The starting design is a 64-residue minibinder that lays two helices against a mostly helical face of its target, a nucleoside-triphosphatase from Caproiciproducens. All structures and binding effects described here are model predictions, not experimental findings.

Target sequence: MITMITGDINCGKTTAFIEIYKKNRRGDGFALPKFFISGKPAGQNIMRLSTAEQKIFSFTDGFEYKRQSVSFRYKNYHFTETGLTFAYEIADEIMKKNINPVYIDEIGPVEIMKKGFYPVILSMLDLKRDLFLVVRSSCYNDVVNLFQITPDHIIAL

Starting binder sequence: MKLTKMEKAMLKLLRKLLERLESKVDSGDPKEAKRAARVFEVNLEDFIEALRKQIEEEIRRARQ

The two are predicted to dock like this:
């Protein structure tokens, strides 16, 4: 079973996603809560849902929030090795412990370019797990085509 | 020179995906084997790219 939570940027997708996890009380995965500096978007953390542990995942140009090793860039954002490492560690635990459902926030332009969470998402789809996926509305058709999936449920925000 | 934390995490996942690929080939379901092979290939390419970038950076530092 695949459930997609869709919406535009800043429509509260991550908040809705976390509330769904809390209501279900099962499974694991990660969310990408945003952080702001001086009222301006500065980046995202990656948060493991089962533990609430967070790592810096992305930050914008002009902010050196903390010294971070950068894995790749997309537009004005730098994506950290620390954040990607955490995602891979979570995926490993999901496979090791047969965790279900699996929660992934977010699939967007980065994943469409086969970066970010693309390898992790493919791995979870191959395991045929129940999935809760946050998908940016503008990317919906591309995501469906790229991963060759049809959601069983859509929660449009 | 040694593997980064990210590369170690990628490699750990890659080992599980390889075992899964072997299992799917042995099961005799070609569609499942094809999918498992694609998933392994994508993850392997991701790991190799990370490793190549690390090696190139190390070589560049050694020239400075």

On the binder's first helix, M6, M10, L13 and L17 cover a strip of the target that includes L84, Y88, A91 and M95. Beside them, K12 and K16 form salt bridges with target D92, and R20 forms one with target D126. On the second helix, V39 and V42 rest against the target's Y118 to D126 stretch, R35 pairs with D126, and N43 and D46 hydrogen-bond to target S123 and Y88, respectively. Throughout, residues numbered above 64 belong to the target and the rest to the binder.

The first variant is K5F+M6S+R35Y+V39S. In the starting design, K5 grazes T85, M6 lies against E81 and L84, R35 pairs with D126, and V39 touches L122, S123 and D126. This binder is predicted to fall far short of the starting design. It has no reliable placement on the target. Shrinking M6 and V39 to serine plausibly removes packing from both helices, but no single edit can be blamed.

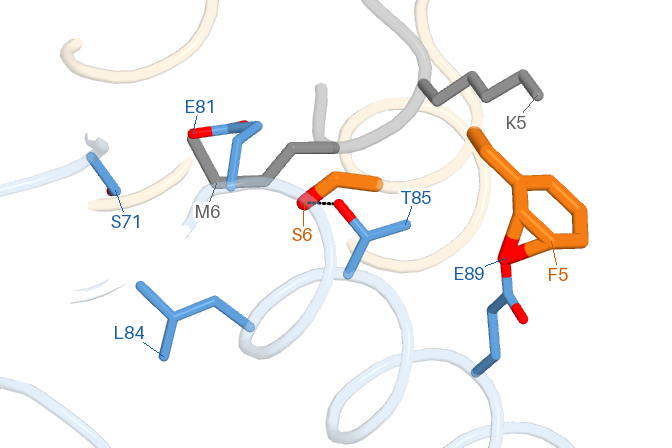
M6S and K5F near target E81, L84, T85 and E89, with old side chains gray, new ones orange and target residues blue. Throughout, dashed lines are the polar contacts of just the one model drawn; the text goes by what most predictions agree on, which may be fewer bonds.

K12R+K16R+R20T+E49K alters both lysines that pair with D92, the arginine on D126, and E49, which has no lasting contact. This form is predicted to grip the target less tightly. Both new arginines reach D92, and R12 adds E89, but R16 sits near the like-charged K96. T20 touches only L127, while binder K24 takes over the bonds to D126. Repulsion and this rearrangement may both contribute.

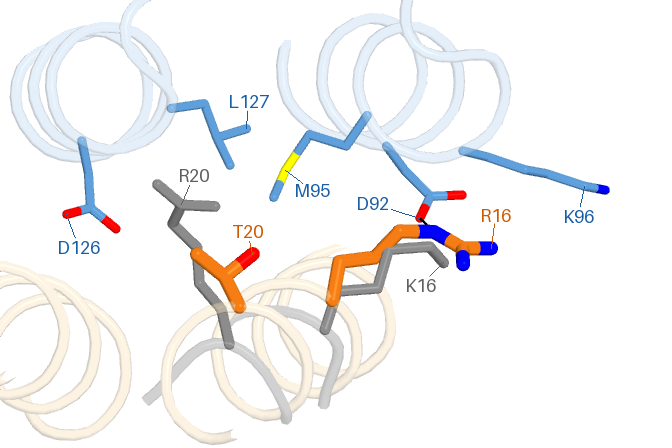
K16R and R20T with target D92, M95, K96, D126 and L127.

K16I replaces a lysine that pairs with D92 and lies along M95 and K96. Under this edit, modelled binding is far worse. No dependable complex emerges. Isoleucine cannot form a salt bridge, so the starting interface may rely on that one, at least with its other residues as they are.

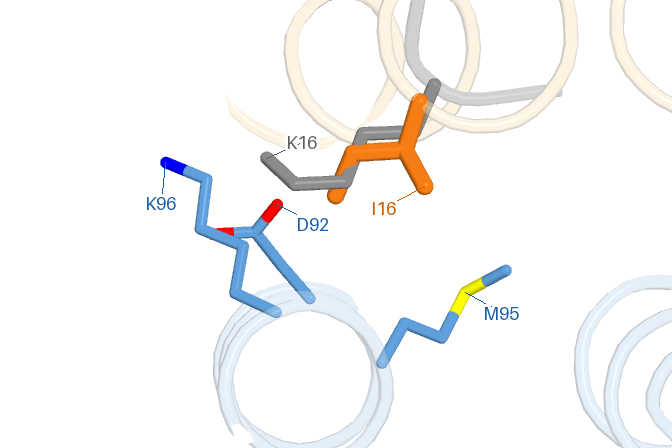
K16I beside target D92, M95 and K96.

R20H changes the arginine that touches L127 and holds D126 by both charge and a hydrogen bond to its backbone. As a result, predicted affinity decreases. H20 hydrogen-bonds to D126 and still touches L127, but the salt bridge is gone, as are those from K12 and K16 to D92. In this setting, the shorter, mostly neutral ring seems not to repay the lost charge pairing.

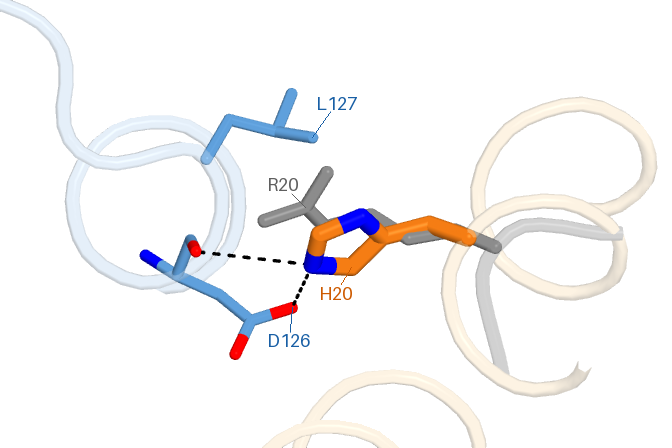
R20H beside target D126 and L127.

In M10V+E32Y+R35E+N43S, the original M10 touches Y88, E32 pairs with K128, R35 pairs with D126, and N43 hydrogen-bonds to S123 and the P119 backbone. The variant is computed to underperform the starting design by a wide margin. Its position on the target is uncertain. Shorter side chains at 10 and 43 and an acid facing D126 are all plausible causes.

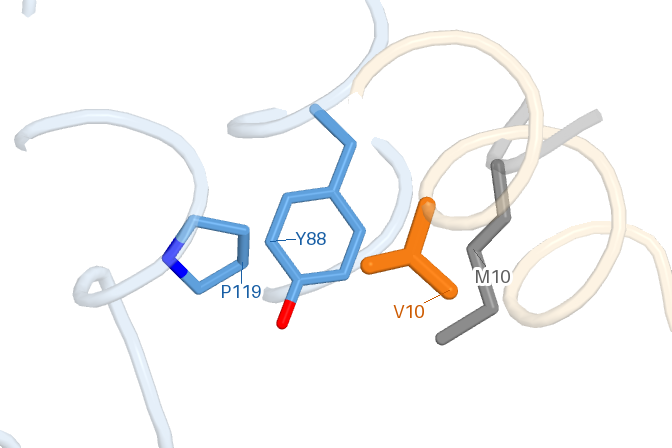
M10V with target Y88 and P119.

M6S+R35Y+A36N+V42L edits M6 on E81 and L84, R35 on D126, A36 at the fringe of D126, and V42 on Y118, P119 and L122. This form is expected to hold the target far less tightly. The model cannot place it with confidence. It shares M6S+R35Y with the first variant, which casts suspicion on that pair without isolating it.

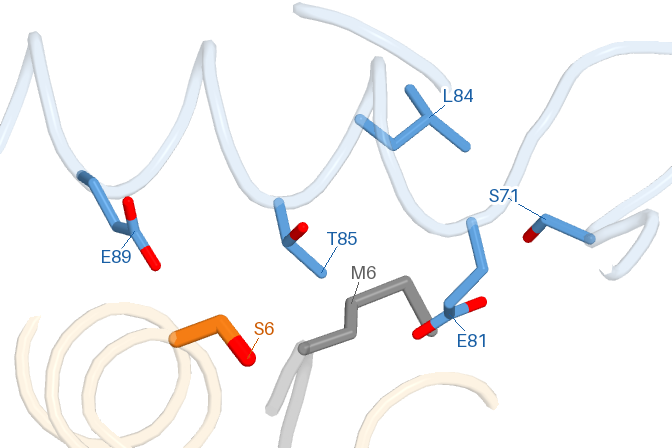
M6S among target S71, E81, L84, T85 and E89.

Next is M6I+A9K+K12E+A36M. M6 rests on E81 and L84 and K12 pairs with D92, while A9 brushes T85, Y88 and E89, and A36 brushes D126. Under these edits, predicted binding is much worse. There are no trustworthy contacts to inspect, but long side chains in place of alanines could crowd the interface, and E12 would face another acid.

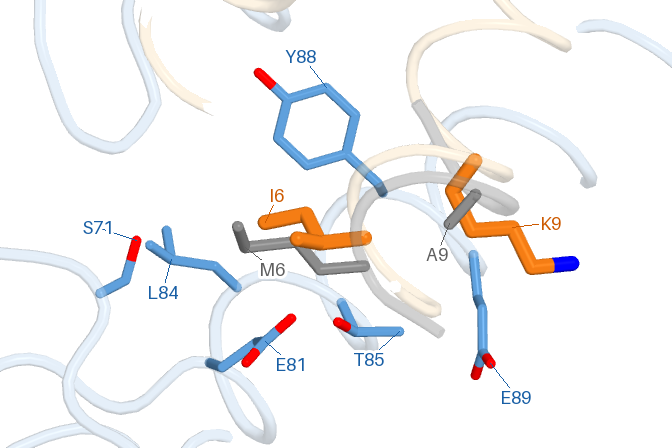
M6I and A9K near target L84, T85, Y88 and E89.

K5S+L17T+V39L+V42W changes K5 at the edge of T85, L17 on M95, and the two valines that share L122. Computed affinity drops sharply as a result. No clear binding arrangement is found. One possibility is that leucine and especially tryptophan are too bulky where the valines let the second helix sit close.

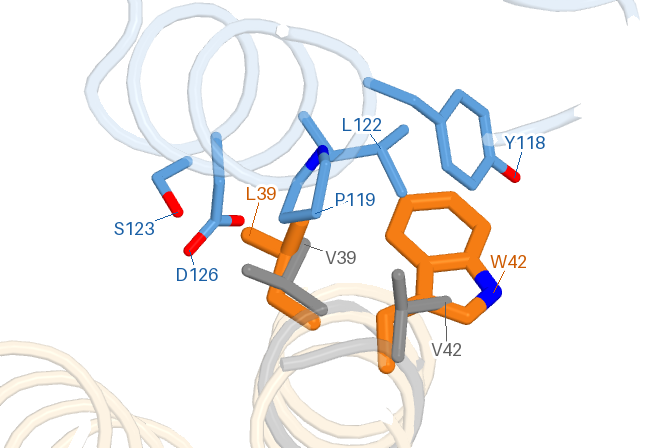
V42W and V39L, laid onto the earlier design's pose, with target Y118, P119, L122, S123 and D126.

K12E, taken alone, reverses the charge of a lysine paired with D92. The binder carrying it is predicted to underperform the starting design. E12 makes only glancing contact with D92, consistent with an attraction being replaced by repulsion between two acids.

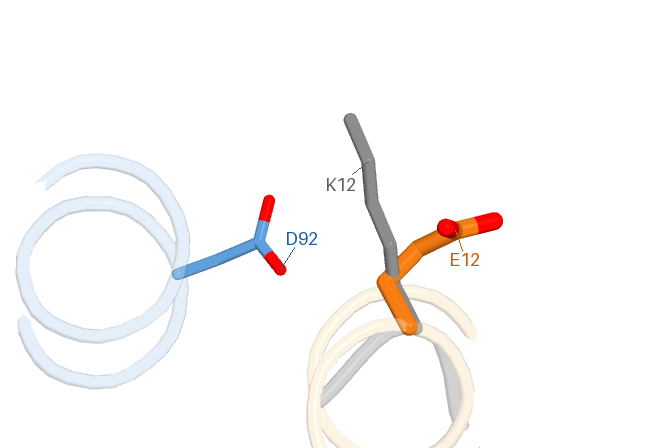
K12E beside target D92.

K12L gives that same partner of D92 a nonpolar side chain. This form is modelled to grip far less tightly. It finds no convincing placement. Leucine is probably a poor neighbour for a carboxylate, although the contacts do not explain why it fares worse than glutamate.

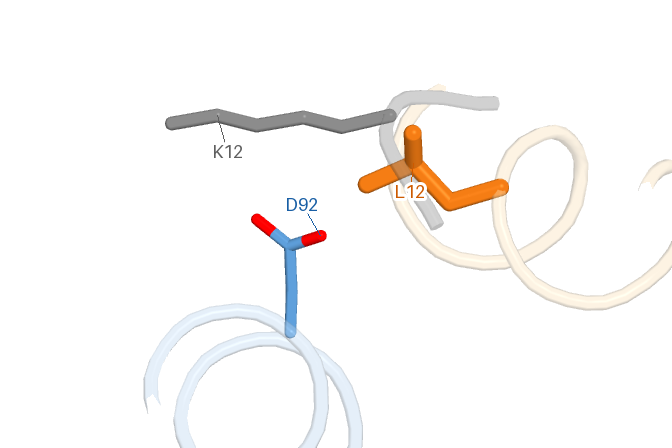
K12L beside target D92.

R35V replaces an arginine that lies against D126 and pairs with its charge. Under this edit, predicted binding is worse. V35 still touches D126, but that salt bridge disappears, along with the one from binder E32 to K128. Lost charge pairing is the likely cost, and the starting design remains the best design so far.

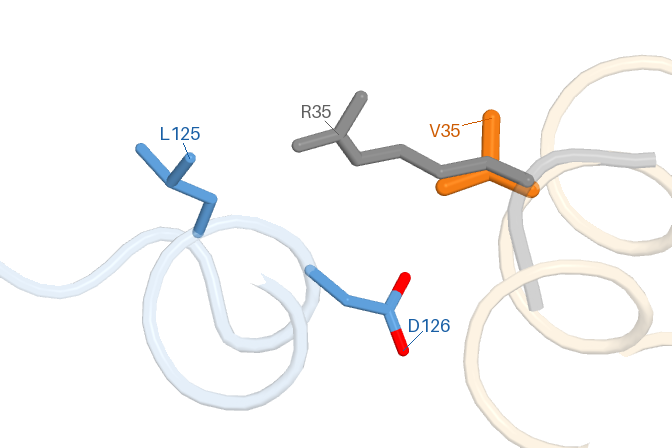
R35V with target L125 and D126.

M6L+L13I+K16I+R38F edits M6 on E81 and L84, L13 on Y88, A91 and M95, K16 on D92, M95 and K96, and R38, which sits near the like-charged K114. As a result, predicted affinity increases, and all four edits are carried forward in the new best design so far. L6 touches L84 and Y88, I13 meets A91, D92 and M95, I16 stays on M95 and K96, and F38 reaches L122. Neither position 12 nor 16 now forms a salt bridge with D92.

Notice that K16I alone is predicted to be very damaging. Its companions may compensate through nonpolar packing and relief of the repulsion at K114, though their separate shares are unknown.

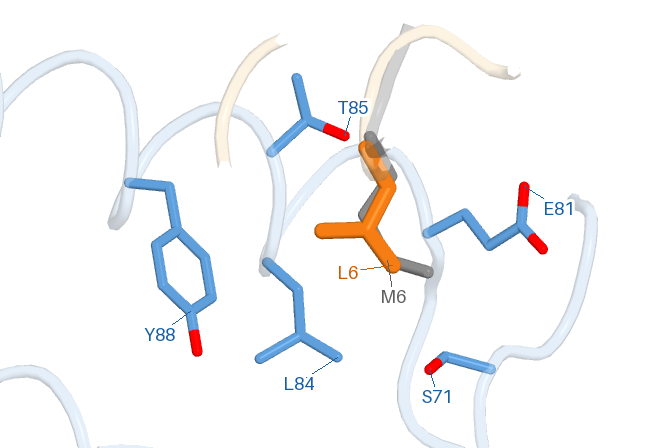
M6L among target S71, E81, L84, T85 and Y88.

On this new background, L6M+K12R+I16M+V39I changes L6 on L84 and Y88, K12 on D92, I16 on M95 and K96, and V39 on L122, S123 and D126. This binder is predicted to lag far behind the best design so far. R12 forms a salt bridge with D92 and both methionines keep their predecessors' packing partners, but I39 loses S123, F38 leaves L122, and E32 parts from K128. The extra bulk at 39 may displace the second helix, though that edit is not isolated.

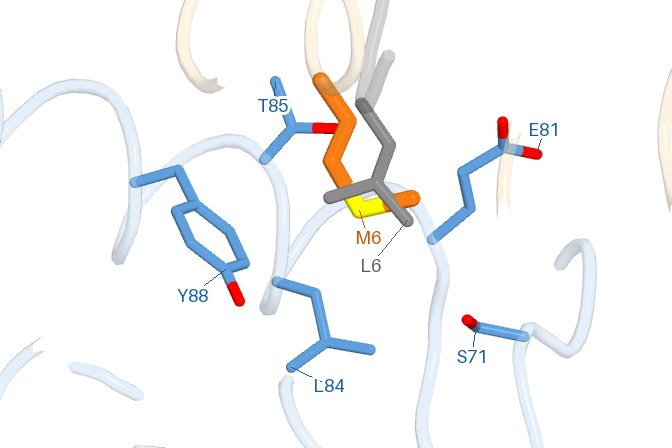
L6M among target S71, E81, L84, T85 and Y88.

L6H+I13V+R35F+E49N alters L6 on L84 and Y88, I13 on A91, D92 and M95, R35 on D126, and E49, which in this background pairs with K115. The edited form is expected to grip much less tightly. Its docking is unresolved. A polar ring at 6 and a smaller residue at 13 could weaken the nonpolar strip, and N49 cannot keep a salt bridge.

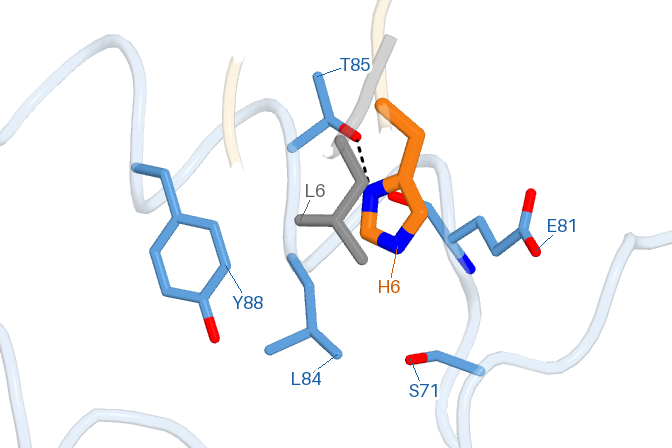
L6H near target E81, L84, T85 and Y88.

K5R+R20Q+R35Q+V42L edits K5 at the edge of T85, both arginines that touch D126, and V42 on Y118, P119 and L122. Under this combination, computed binding is far worse. R5 gains a salt bridge with E89. Q20 keeps L127 and the bond to the D126 backbone, but Q35 scarcely reaches D126, L42 retains only Y118, and binder D46 loses its hydrogen bond to Y88. Every variant that enlarges V42 fares badly, which suggests a tight space, although each carries other edits too.

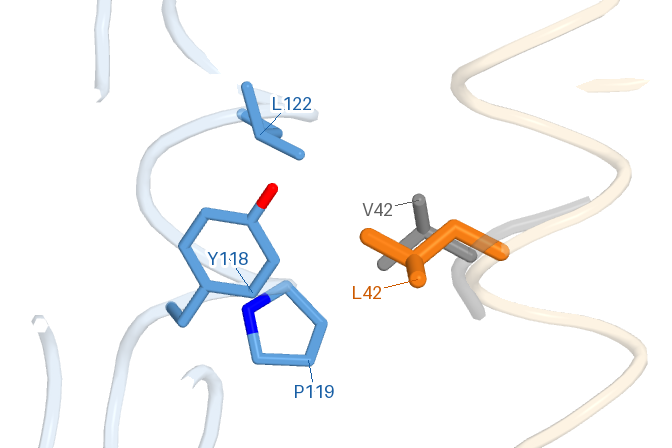
V42L with target Y118, P119 and L122.

R20Y puts an aromatic ring in place of the arginine that pairs with D126 and touches L127. Predicted affinity decreases as a result. Y20 still contacts both and bonds to the D126 backbone, but the salt bridge is lost, as is the backbone hydrogen bond between L6 and T85. Tyrosine apparently offers the D126 carboxylate no replacement partner.

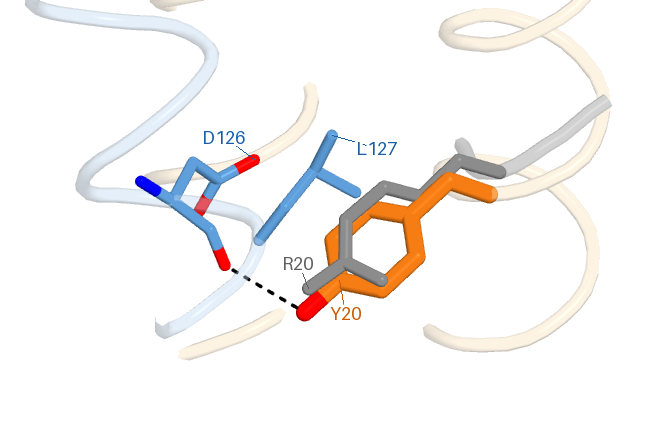
R20Y beside target D126 and L127.

R20H replaces that same arginine on D126 and L127, this time alongside M6L+L13I+K16I+R38F. The binder carrying it is predicted to outperform the best design so far, and the edit is kept. H20 hydrogen-bonds to both the backbone and the side chain of D126 and touches L127. A9 settles against E89, L17 shifts from M95 to S123, and the backbone bond between L6 and T85 is lost.

Engaging both parts of D126 may be what separates histidine from tyrosine. On the starting design, the same edit lacks the bond to the D126 backbone and costs salt bridges to D92 that this background already does without, which may explain the opposite outcomes.

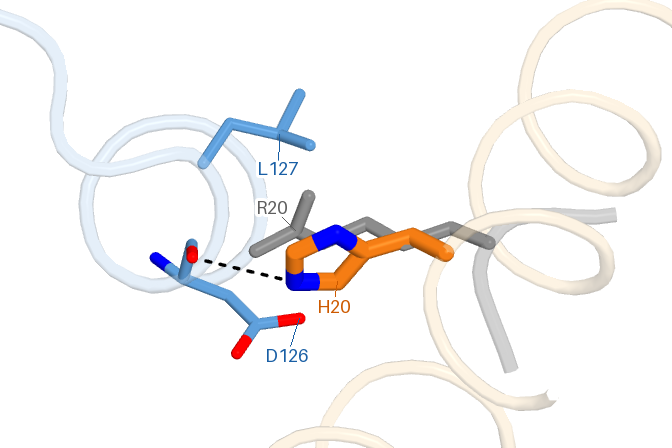
R20H with target D126 and L127.

K5R changes a lysine that only skims T85 and E89. This form is predicted to grip about as tightly as the best design so far, and the edit is not kept. R5 forms a salt bridge with E89, but at the rim of the interface, competition from water probably leaves little net gain.

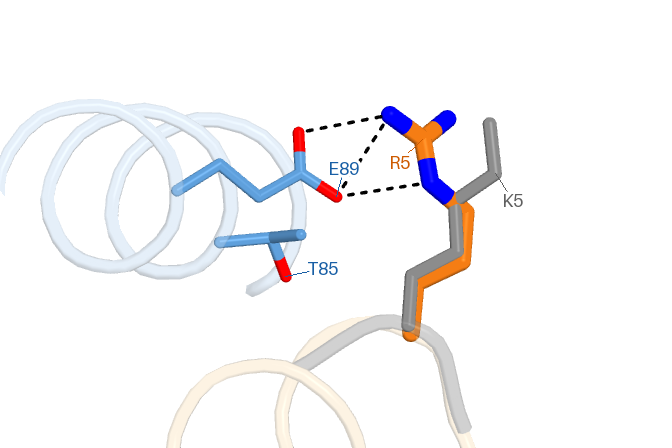
K5R near target T85 and E89.

The best design overall carries M6L+L13I+K16I+R20H+R38F. It is predicted to bind far better than the starting design, with a confidently modelled interface.

Final binder sequence: MKLTKLEKAMLKILRILLEHLESKVDSGDPKEAKRAAFVFEVNLEDFIEALRKQIEEEIRRARQ

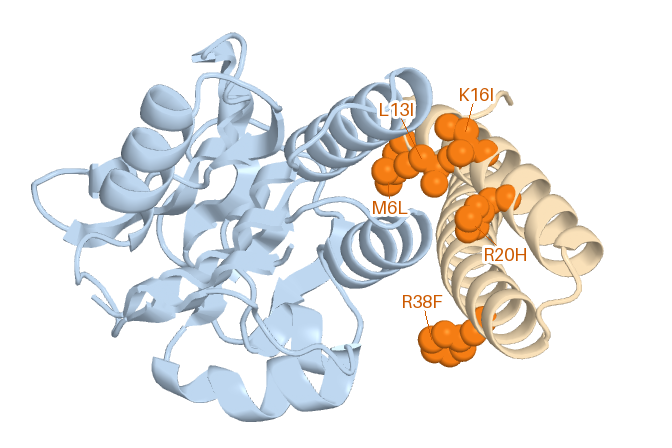
The whole final complex, with the target pale blue, the binder pale orange and side chains that differ from the start as orange spheres.

Against this target, the predictions favor a largely nonpolar first helix: L6, A9 and M10 around target Y88, I13 over A91 and M95, and I16 along M95 and K96. Lysine suits position 12, beside target D92. At position 20, they favor a side chain that bonds to both the backbone and the carboxylate of D126, as histidine does once the other four edits are present. On the second helix, the favored design has F38 on L122 and compact valines at 39 and 42. It also retains R35, the hydrogen bonds from N43 to S123 and D46 to Y88, and the pairing of E32 with K128.

The predictions argue against glutamate or leucine at 12, tyrosine at 20, valine at 35, and isoleucine at 16 without its companion edits. Polar residues at 6 and larger ones at 39 or 42 also look unfavorable, though that evidence comes only from combined edits. An added salt bridge does not by itself ensure better predicted binding, and an edit that disappoints in one background can be worth trying again after the surrounding packing changes.